The target is the IrrE N-terminal-like domain-containing protein from Peptoanaerobacter stomatis.

Target sequence: MRKEKQAVIELIKKYKTTNVYELCDCLNIDVSFSNIGQLRGFYRYLKRNYFIVINKNLSEKRREFVCAHELGHLILHKDENRILMDTNIHIPNRLENEANRFAIYLIFESLEKWQLRDYTNNELSCITGIPLKYLNELNF

Starting minibinder sequence: SAYSLFLLVLQAATLIAIGLDPDDVAEEFLEEIEEIEDEELREELKELVRLTVEMKKRGASGEEIMAALERKFREFEARRAQ

In silico complex, binder last:
């Protein structure tokens, strides 16, 4: 089992929800929506608080994916994120792929089994906020 | 890249716009920007963080601040390319 999937299963077991905003609330993560230009979202730790900021111009479903992606960084990459911030803000493709897998695993836990079985990647992308390219390109 | 490091300034401006204290945000981001080896870029980004704080304290909106930051950074890039 991939570490991203294991982390998702553990979060859902502990907090009894697949809703990303409820998970953030349980984890004391401040989630805000703002106009952030071309950025989709970001996370930060400041003054002992975790913040996720999501671009308010995104659709509701895309906001859920972006929030889950940033949560993935906070869960999986806490120590590595500090190193990245100390040197530059470029995040390696490996870490981005892990955050994307985390987000997709979390969203999939909110779906019915028949939707996962019967829907194409295009259909899954349409009913979720998951970008089609990640469904096509990532290994699960 | 220079634009990737400019994103630090945009993050600072966003955190200030959602209500975090401008001086606290500036302190954190100026410390990170100090680690940048490119001296000319480092000093420009520090000035942009200070501009963000100044504009916020004078009542500028988040949109006005973001627009000013984008414009100033593009002007900086144009000067360096010459």
């Amino acid at each position: 089992m991939r570490k991203e999937k294991q982390a998702v299963i553990e979060l859902i077991k502990k907090y009894k929800t697949t809703n990303v905003y409820e998970l953030c609330d349980c984890l004391n993560i401040d989630v805000s929506f703002s106009n952030i230009g071309q950025l989709r979202g970001f996370y930060r730790y400041l003054k002992r608080n975790y913040f996720i900021v999501i671009n308010k111009n995104l659709s509701e479903k895309r906001r859920e994916f972006v929030c889950a992606h940033e949560l993935g960084h906070l869960i999986l990459h806490k120590d590595e994120n500090r190193i990245l911030m100390d040197t530059n803000i470029h995040i390696p493709n490996r870490l981005e792929n892990e955050a994307n897998r985390f987000a997709i695993y979390l969203i999939f836990e909110s779906l019915e089994k028949w939707q996962l079985r019967d829907y194409t990647n295009n259909e899954l992308s349409c009913i979720t906020g998951i970008p089609l390219k990640y469904l096509n390109e990532l290994n699960f | 890249s220079a634009y990737s490091l400019f994103l630090l300034v945009l993050q600072a401006a966003t955190l200030i716009a959602i209500g975090l204290d401008p001086d606290d945000v500036a302190e954190e981001f100026l410390e990170e920007i100090e680690e940048i080896e490119d001296e000319e870029l480092r000093e420009e980004l520090k000035e942009l963080v200070r501009l963000t704080v100044e504009m916020k304290k004078r009542g500028a909106s988040g949109e006005e601040i973001m627009a000013a930051l984008e414009r100033k950074f593009r002007e900086f890039e144009a000067r360096r390319a010459q």

All structures and binding effects described here are computed predictions, not experimental measurements.

Trial 1 makes the replacement L8N in helix 1 of the binder, where L8 packs against target I89. The change is predicted to be tolerated, and the starting design remains the parent sequence. N8 lies against target I83 instead, which suggests that the leucine contact with I89 contributes little.

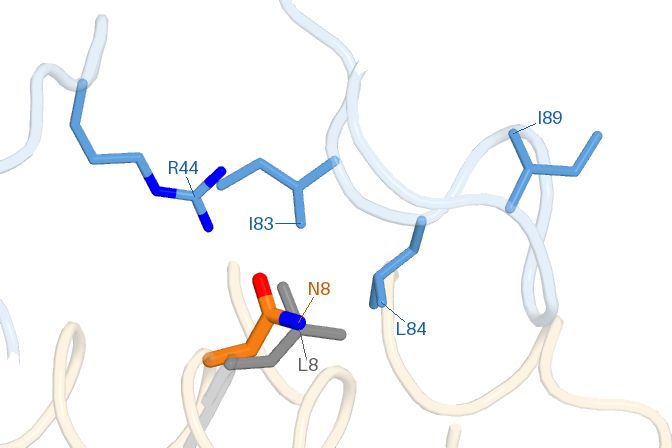
L8N near target R44, I83 and I89, with the old side chain in gray, the new one in orange and target residues in blue. These views use one predicted model apiece and draw its polar contacts as dashes; a bond that most other predictions lack is treated as absent in the text.

Trial 2 tests V25W in helix 2, at a valine that only grazes target L46. The modelled interaction gets far weaker, and the replacement is dropped. No reliable bound arrangement emerges, so there are no new contacts to interpret. The bulky indole may not fit the space a valine occupies, disturbing either the binder's fold or its approach to the target.

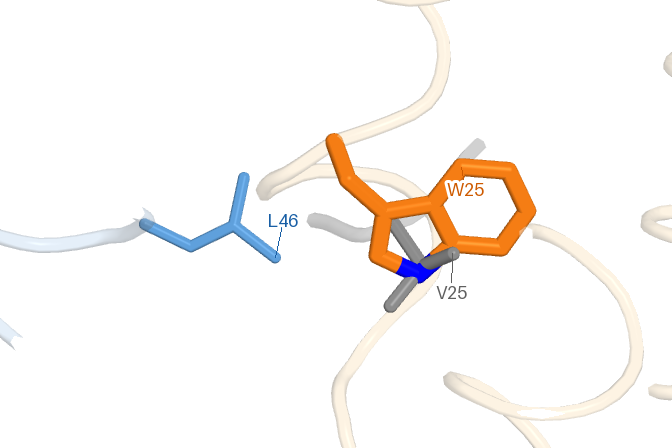
V25W with target L46.

Trial 3 introduces Q11M. The helix 1 glutamine rests on target F42 and hydrogen-bonds to target R44. The variant comes out about level in the prediction and is not kept. M11 contacts target L39 and F42, and binder L5 now reaches target I89. The added hydrophobic contact may offset the lost hydrogen bond, or that bond may matter little.

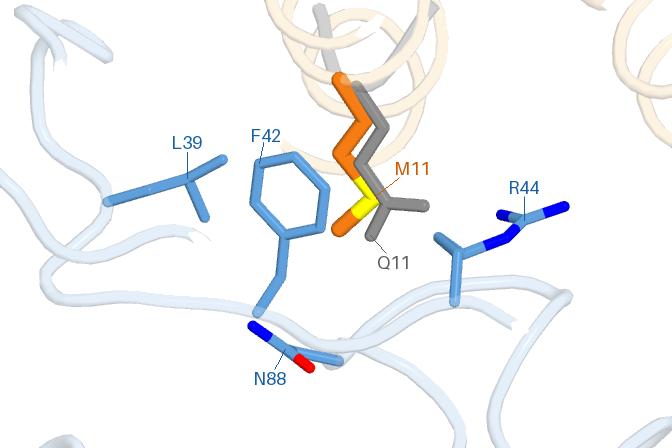
Q11M with target L39, F42 and R44.

Trial 4 combines L8N with E27K and E35Q in helix 2. L8 packs against target I89, E27 has no consistent partner, and E35 brushes target D86. The set is predicted to be tolerated, leaving the parent sequence unchanged. N8 touches target I83 and hydrogen-bonds to target R44, while K27 and Q35 make no lasting contact. Both charge changes lie outside the main interface, which may explain the lack of effect.

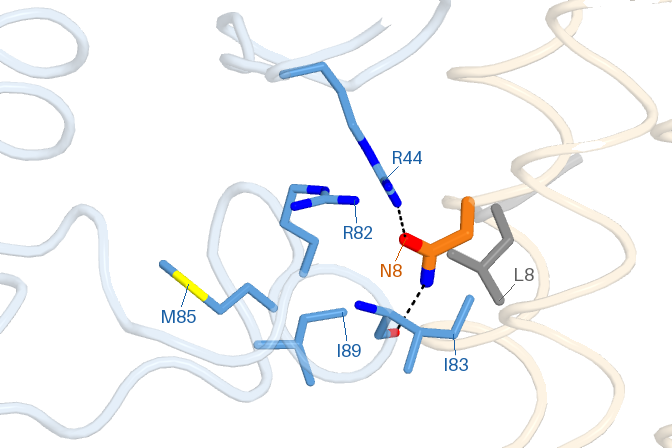
L8N with target R44, I83 and I89.

In trial 5, S4K lengthens a helix 1 side chain that lightly touches target I89. The modelled interaction is essentially unchanged, and the serine stays. K4 forms a hydrogen bond to target H90, but such a bond from a flexible, probably exposed side chain may gain little over hydration.

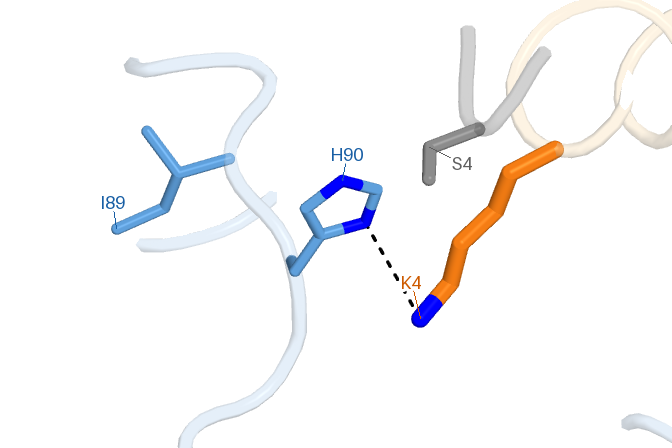
S4K with target I89 and H90.

Trial 6 groups L5A, I18L and E35A. L5 and E35 make marginal contact with target N88 and D86, respectively, and I18, in helix 1, packs against target S32. The prediction shows no clear difference, so none is retained. A5 meets target I89, and A35 has no regular partner. L18 keeps S32 and adds target V53, while binder T14 loses V53, so the packing appears to be redistributed rather than increased.

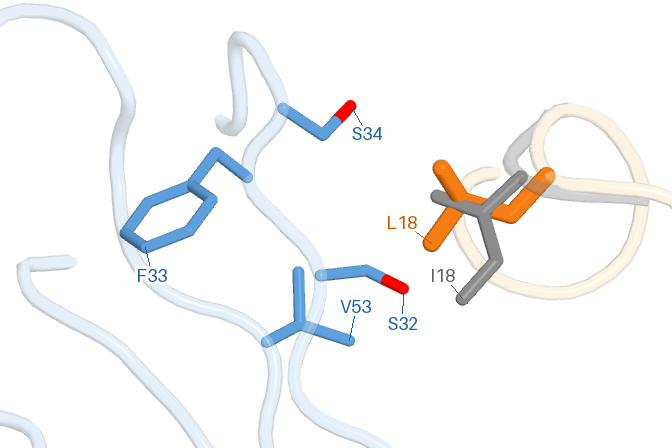
I18L with target S32 and V53.

Trial 7 makes L10I at a helix 1 leucine with no persistent target contact. The variant comes out ahead in the prediction and becomes the parent sequence. I10 packs against I36 in a target loop. Isoleucine has the same volume as leucine but branches closer to the backbone, which probably places its hydrophobic surface where I36 can reach it.

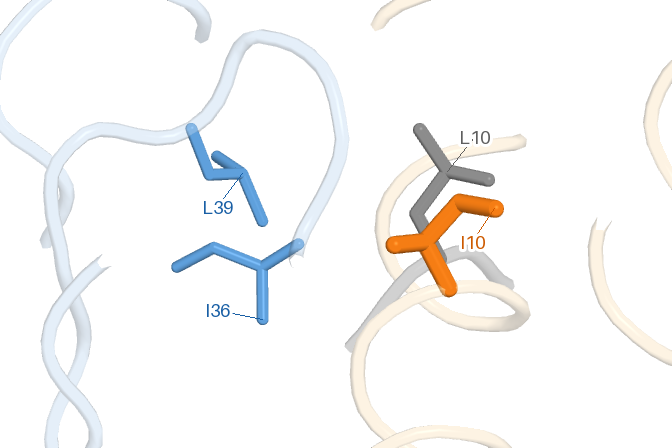
L10I with target I36 and L39.

Trial 8 tests L7Q in helix 1, where the leucine lies against target L39. The replacement is predicted to be tolerated but is not adopted. Q7 preserves the contact, presumably because the methylene groups of glutamine can stand in for part of the leucine.

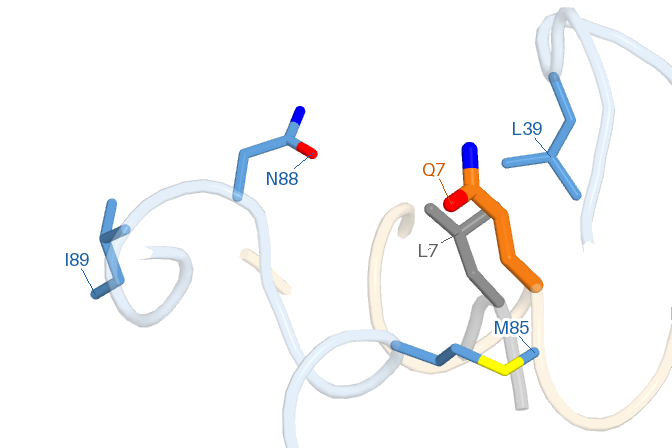
L7Q with target L39 and I89.

Trial 9 brings together L7D, I18T and E32Q. L7 contacts target L39, I18 contacts target S32, and E32, in helix 2, forms a salt bridge with target R44. The combination is predicted to be damaging and is discarded. D7 sits against target L39 and I89, T18 only skims target S32 and S34, and Q32 holds R44 through a neutral hydrogen bond. Binder L15 gains target F51. A carboxylate among hydrophobic residues, looser packing and the lost charge pair are all plausible costs, but they cannot be separated.

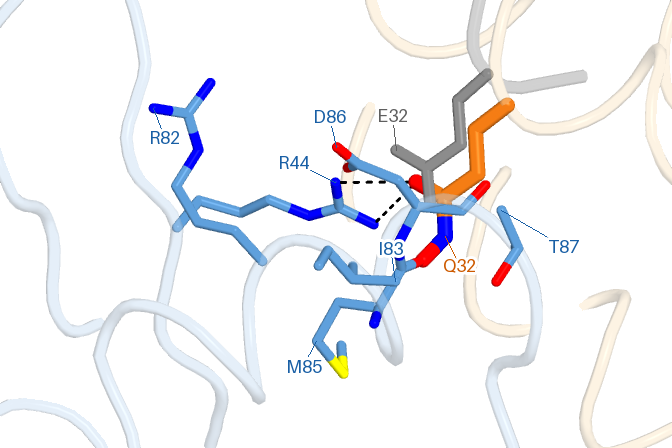
E32Q with target R44 and D86.

Trial 10 introduces F29Y in helix 2, adding a hydroxyl to a ring that packs against target R44. The variant comes out behind in the prediction, and the parent sequence stands. Y29 keeps the packing and adds a hydrogen bond to R44. These contacts do not explain the decline, but they show that an extra hydrogen bond need not improve a prediction.

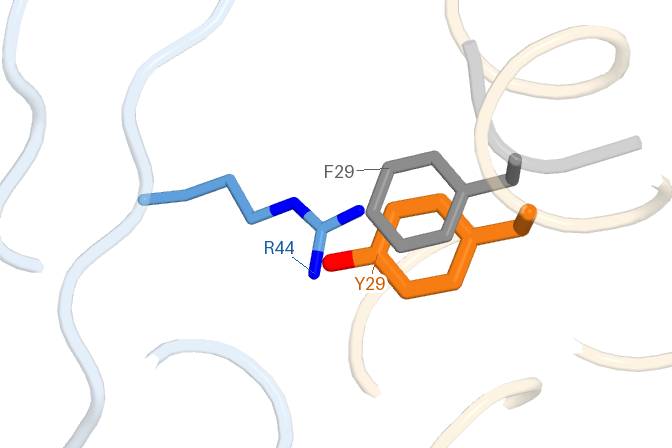
F29Y with target R44.

Trial 11 applies L7S, T14I and E28M. L7 touches target L39, T14 in helix 1 packs among target I36, F42 and V53, and E28 in helix 2 rests on target L46. The modelled interaction gets weaker, and all three are set aside. S7 and M28 keep the same partners, and I14 adds target S34, but binder I18 loses target S32. The larger residue at 14 may push this end of the helix away, although either accompanying replacement could be responsible.

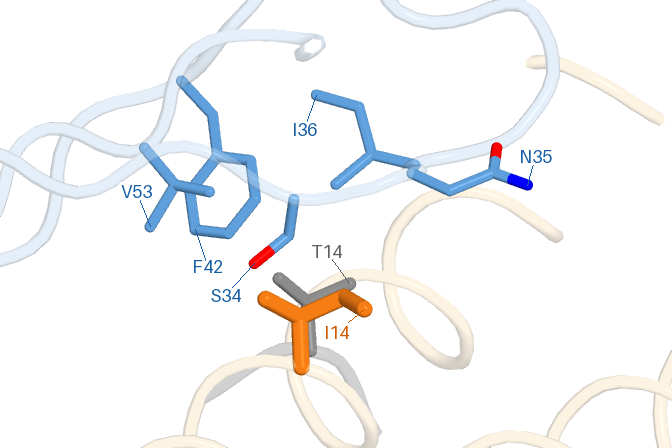
T14I with target S34, I36, F42 and V53.

Trial 12 combines S4E, T14A and F29Y. S4 is in slight contact with target I89, T14 packs among target I36, F42 and V53, and F29 lies against target R44. The set is predicted to be advantageous, and all three enter the parent sequence. E4 still only grazes I89, A14 retains just F42, and Y29 packs against R44. Binder Q11 loses its hydrogen bond to R44, while binder E63 and M66 in helix 4 gain packing against target N35.

A smaller residue at 14 may let the binder settle closer to the target's N35 loop, which would be consistent with trial 11. No variant isolates T14A, however. F29Y alone came out behind in the prediction, so its effect either depends on context or is outweighed here.

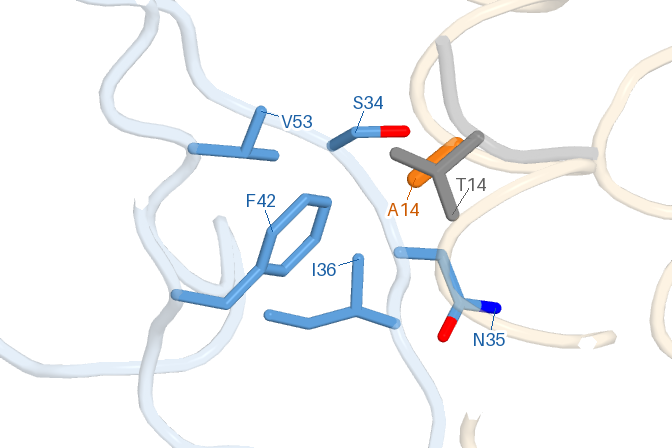
T14A with target N35, I36, F42 and V53.

Trial 13 tests L5A alone, at a helix 1 position that has no stable target contact in the current parent sequence. The variant finishes roughly even in the prediction and is not carried forward. A5 likewise has no partner, and binder E63 loses its packing against target N35. Neither that packing nor the leucine side chain appears to be important.

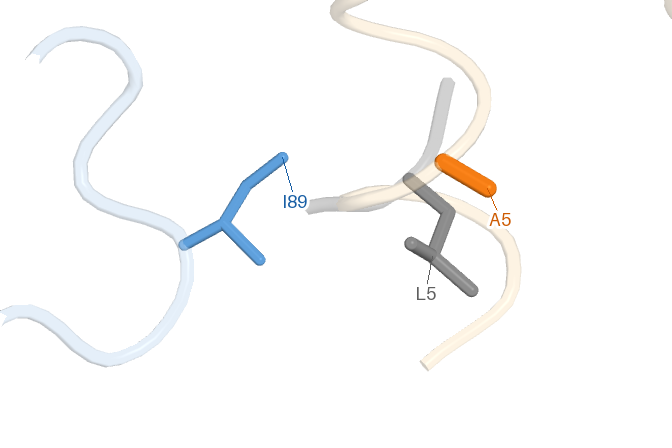
L5A with target I89.

In trial 14, E63D shortens an acidic side chain in helix 4. E63 packs against and hydrogen-bonds to target N35, and forms a salt bridge with target K56. The modelled interaction gets stronger, and the variant becomes the parent sequence. D63 gives up the packing but keeps both polar interactions, while binder M66 gains contact with target I36. Aspartate probably holds the same partners with less flexibility and may let helix 4 approach the loop more closely.

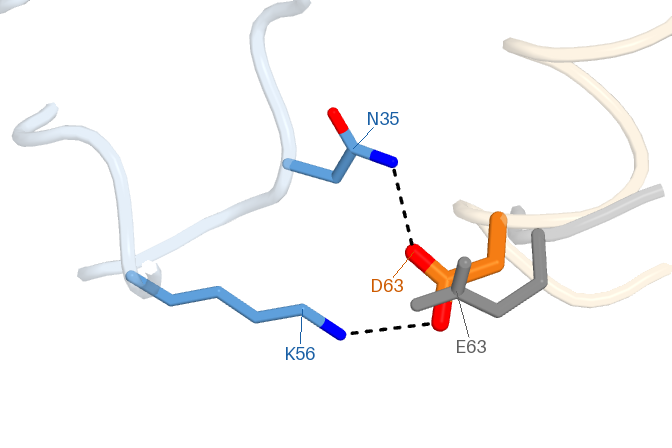
E63D with target N35 and K56.

Trial 15 makes D24N in helix 2, where the aspartate packs against target K47 and forms a salt bridge with it. The replacement is predicted to be tolerated, with no gain, so D24 stays. N24 keeps the packing without the charge pair, suggesting that this salt bridge, possibly exposed to solvent, contributes little.

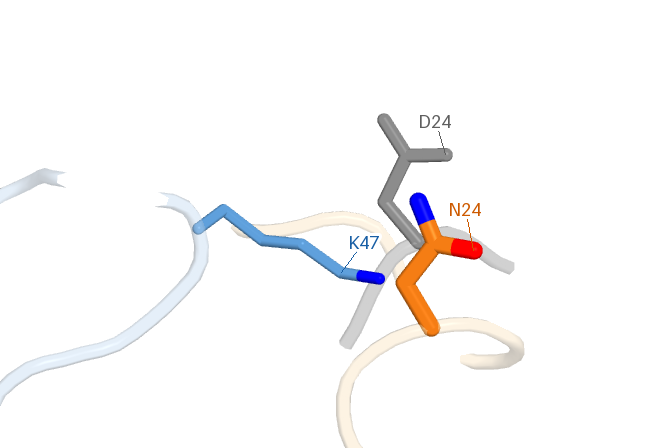
D24N with target K47.

Trial 16 reverses a charge with E4K, at a helix 1 residue that brushes target I89 and H90. The modelled interaction stays about the same, and E4 is retained. K4 packs against both residues, but as in trial 5, added contact here brings no predicted benefit, consistent with a peripheral position.

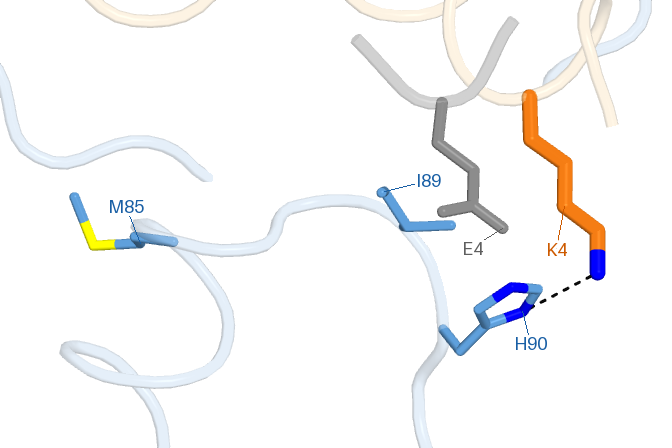
E4K with target I89 and H90.

The best design overall carries S4E, L10I, T14A, F29Y and E63D. It comes out far ahead of the starting design in the prediction, and its interface is modelled with confidence.

Final sequence: SAYELFLLVIQAAALIAIGLDPDDVAEEYLEEIEEIEDEELREELKELVRLTVEMKKRGASGDEIMAALERKFREFEARRAQ

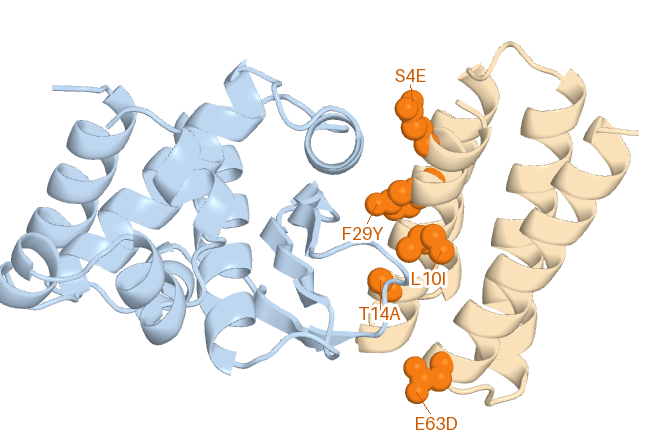
The final complex, with the target in pale blue, the binder in pale orange and the side chains that differ from the start as orange spheres.

Against this target, the predictions favor a closely fitted hydrophobic face on binder helix 1. I10 meets target I36, L7 meets target L39, Q11 and A14 meet target F42, and I18 meets target S32. L15 spans target F42, R44 and F51, and the binder's loop residue L20 also covers F51. Isoleucine is preferred to leucine at 10, and a small residue appears to suit 14, although that evidence comes only from combined replacements. Position 7 also accepts glutamine, and position 11 methionine.

Around this face, the predictions favor a short acidic residue at binder position 63 for target N35 and K56, with M66 against target N35 and I36. Target R44 is held by salt bridges from binder E28 and E32 and by an aromatic ring at 29, where tyrosine has no demonstrated advantage over phenylalanine. Binder positions 4, 5 and 8 appear permissive, and 24 does not need its charge.

The clearest thing to avoid is a bulky residue such as tryptophan at binder position 25. Aspartate or serine at 7, isoleucine at 14, threonine at 18, methionine at 28 and glutamine at 32 are suspect, but each was tested only within a combination predicted to be damaging.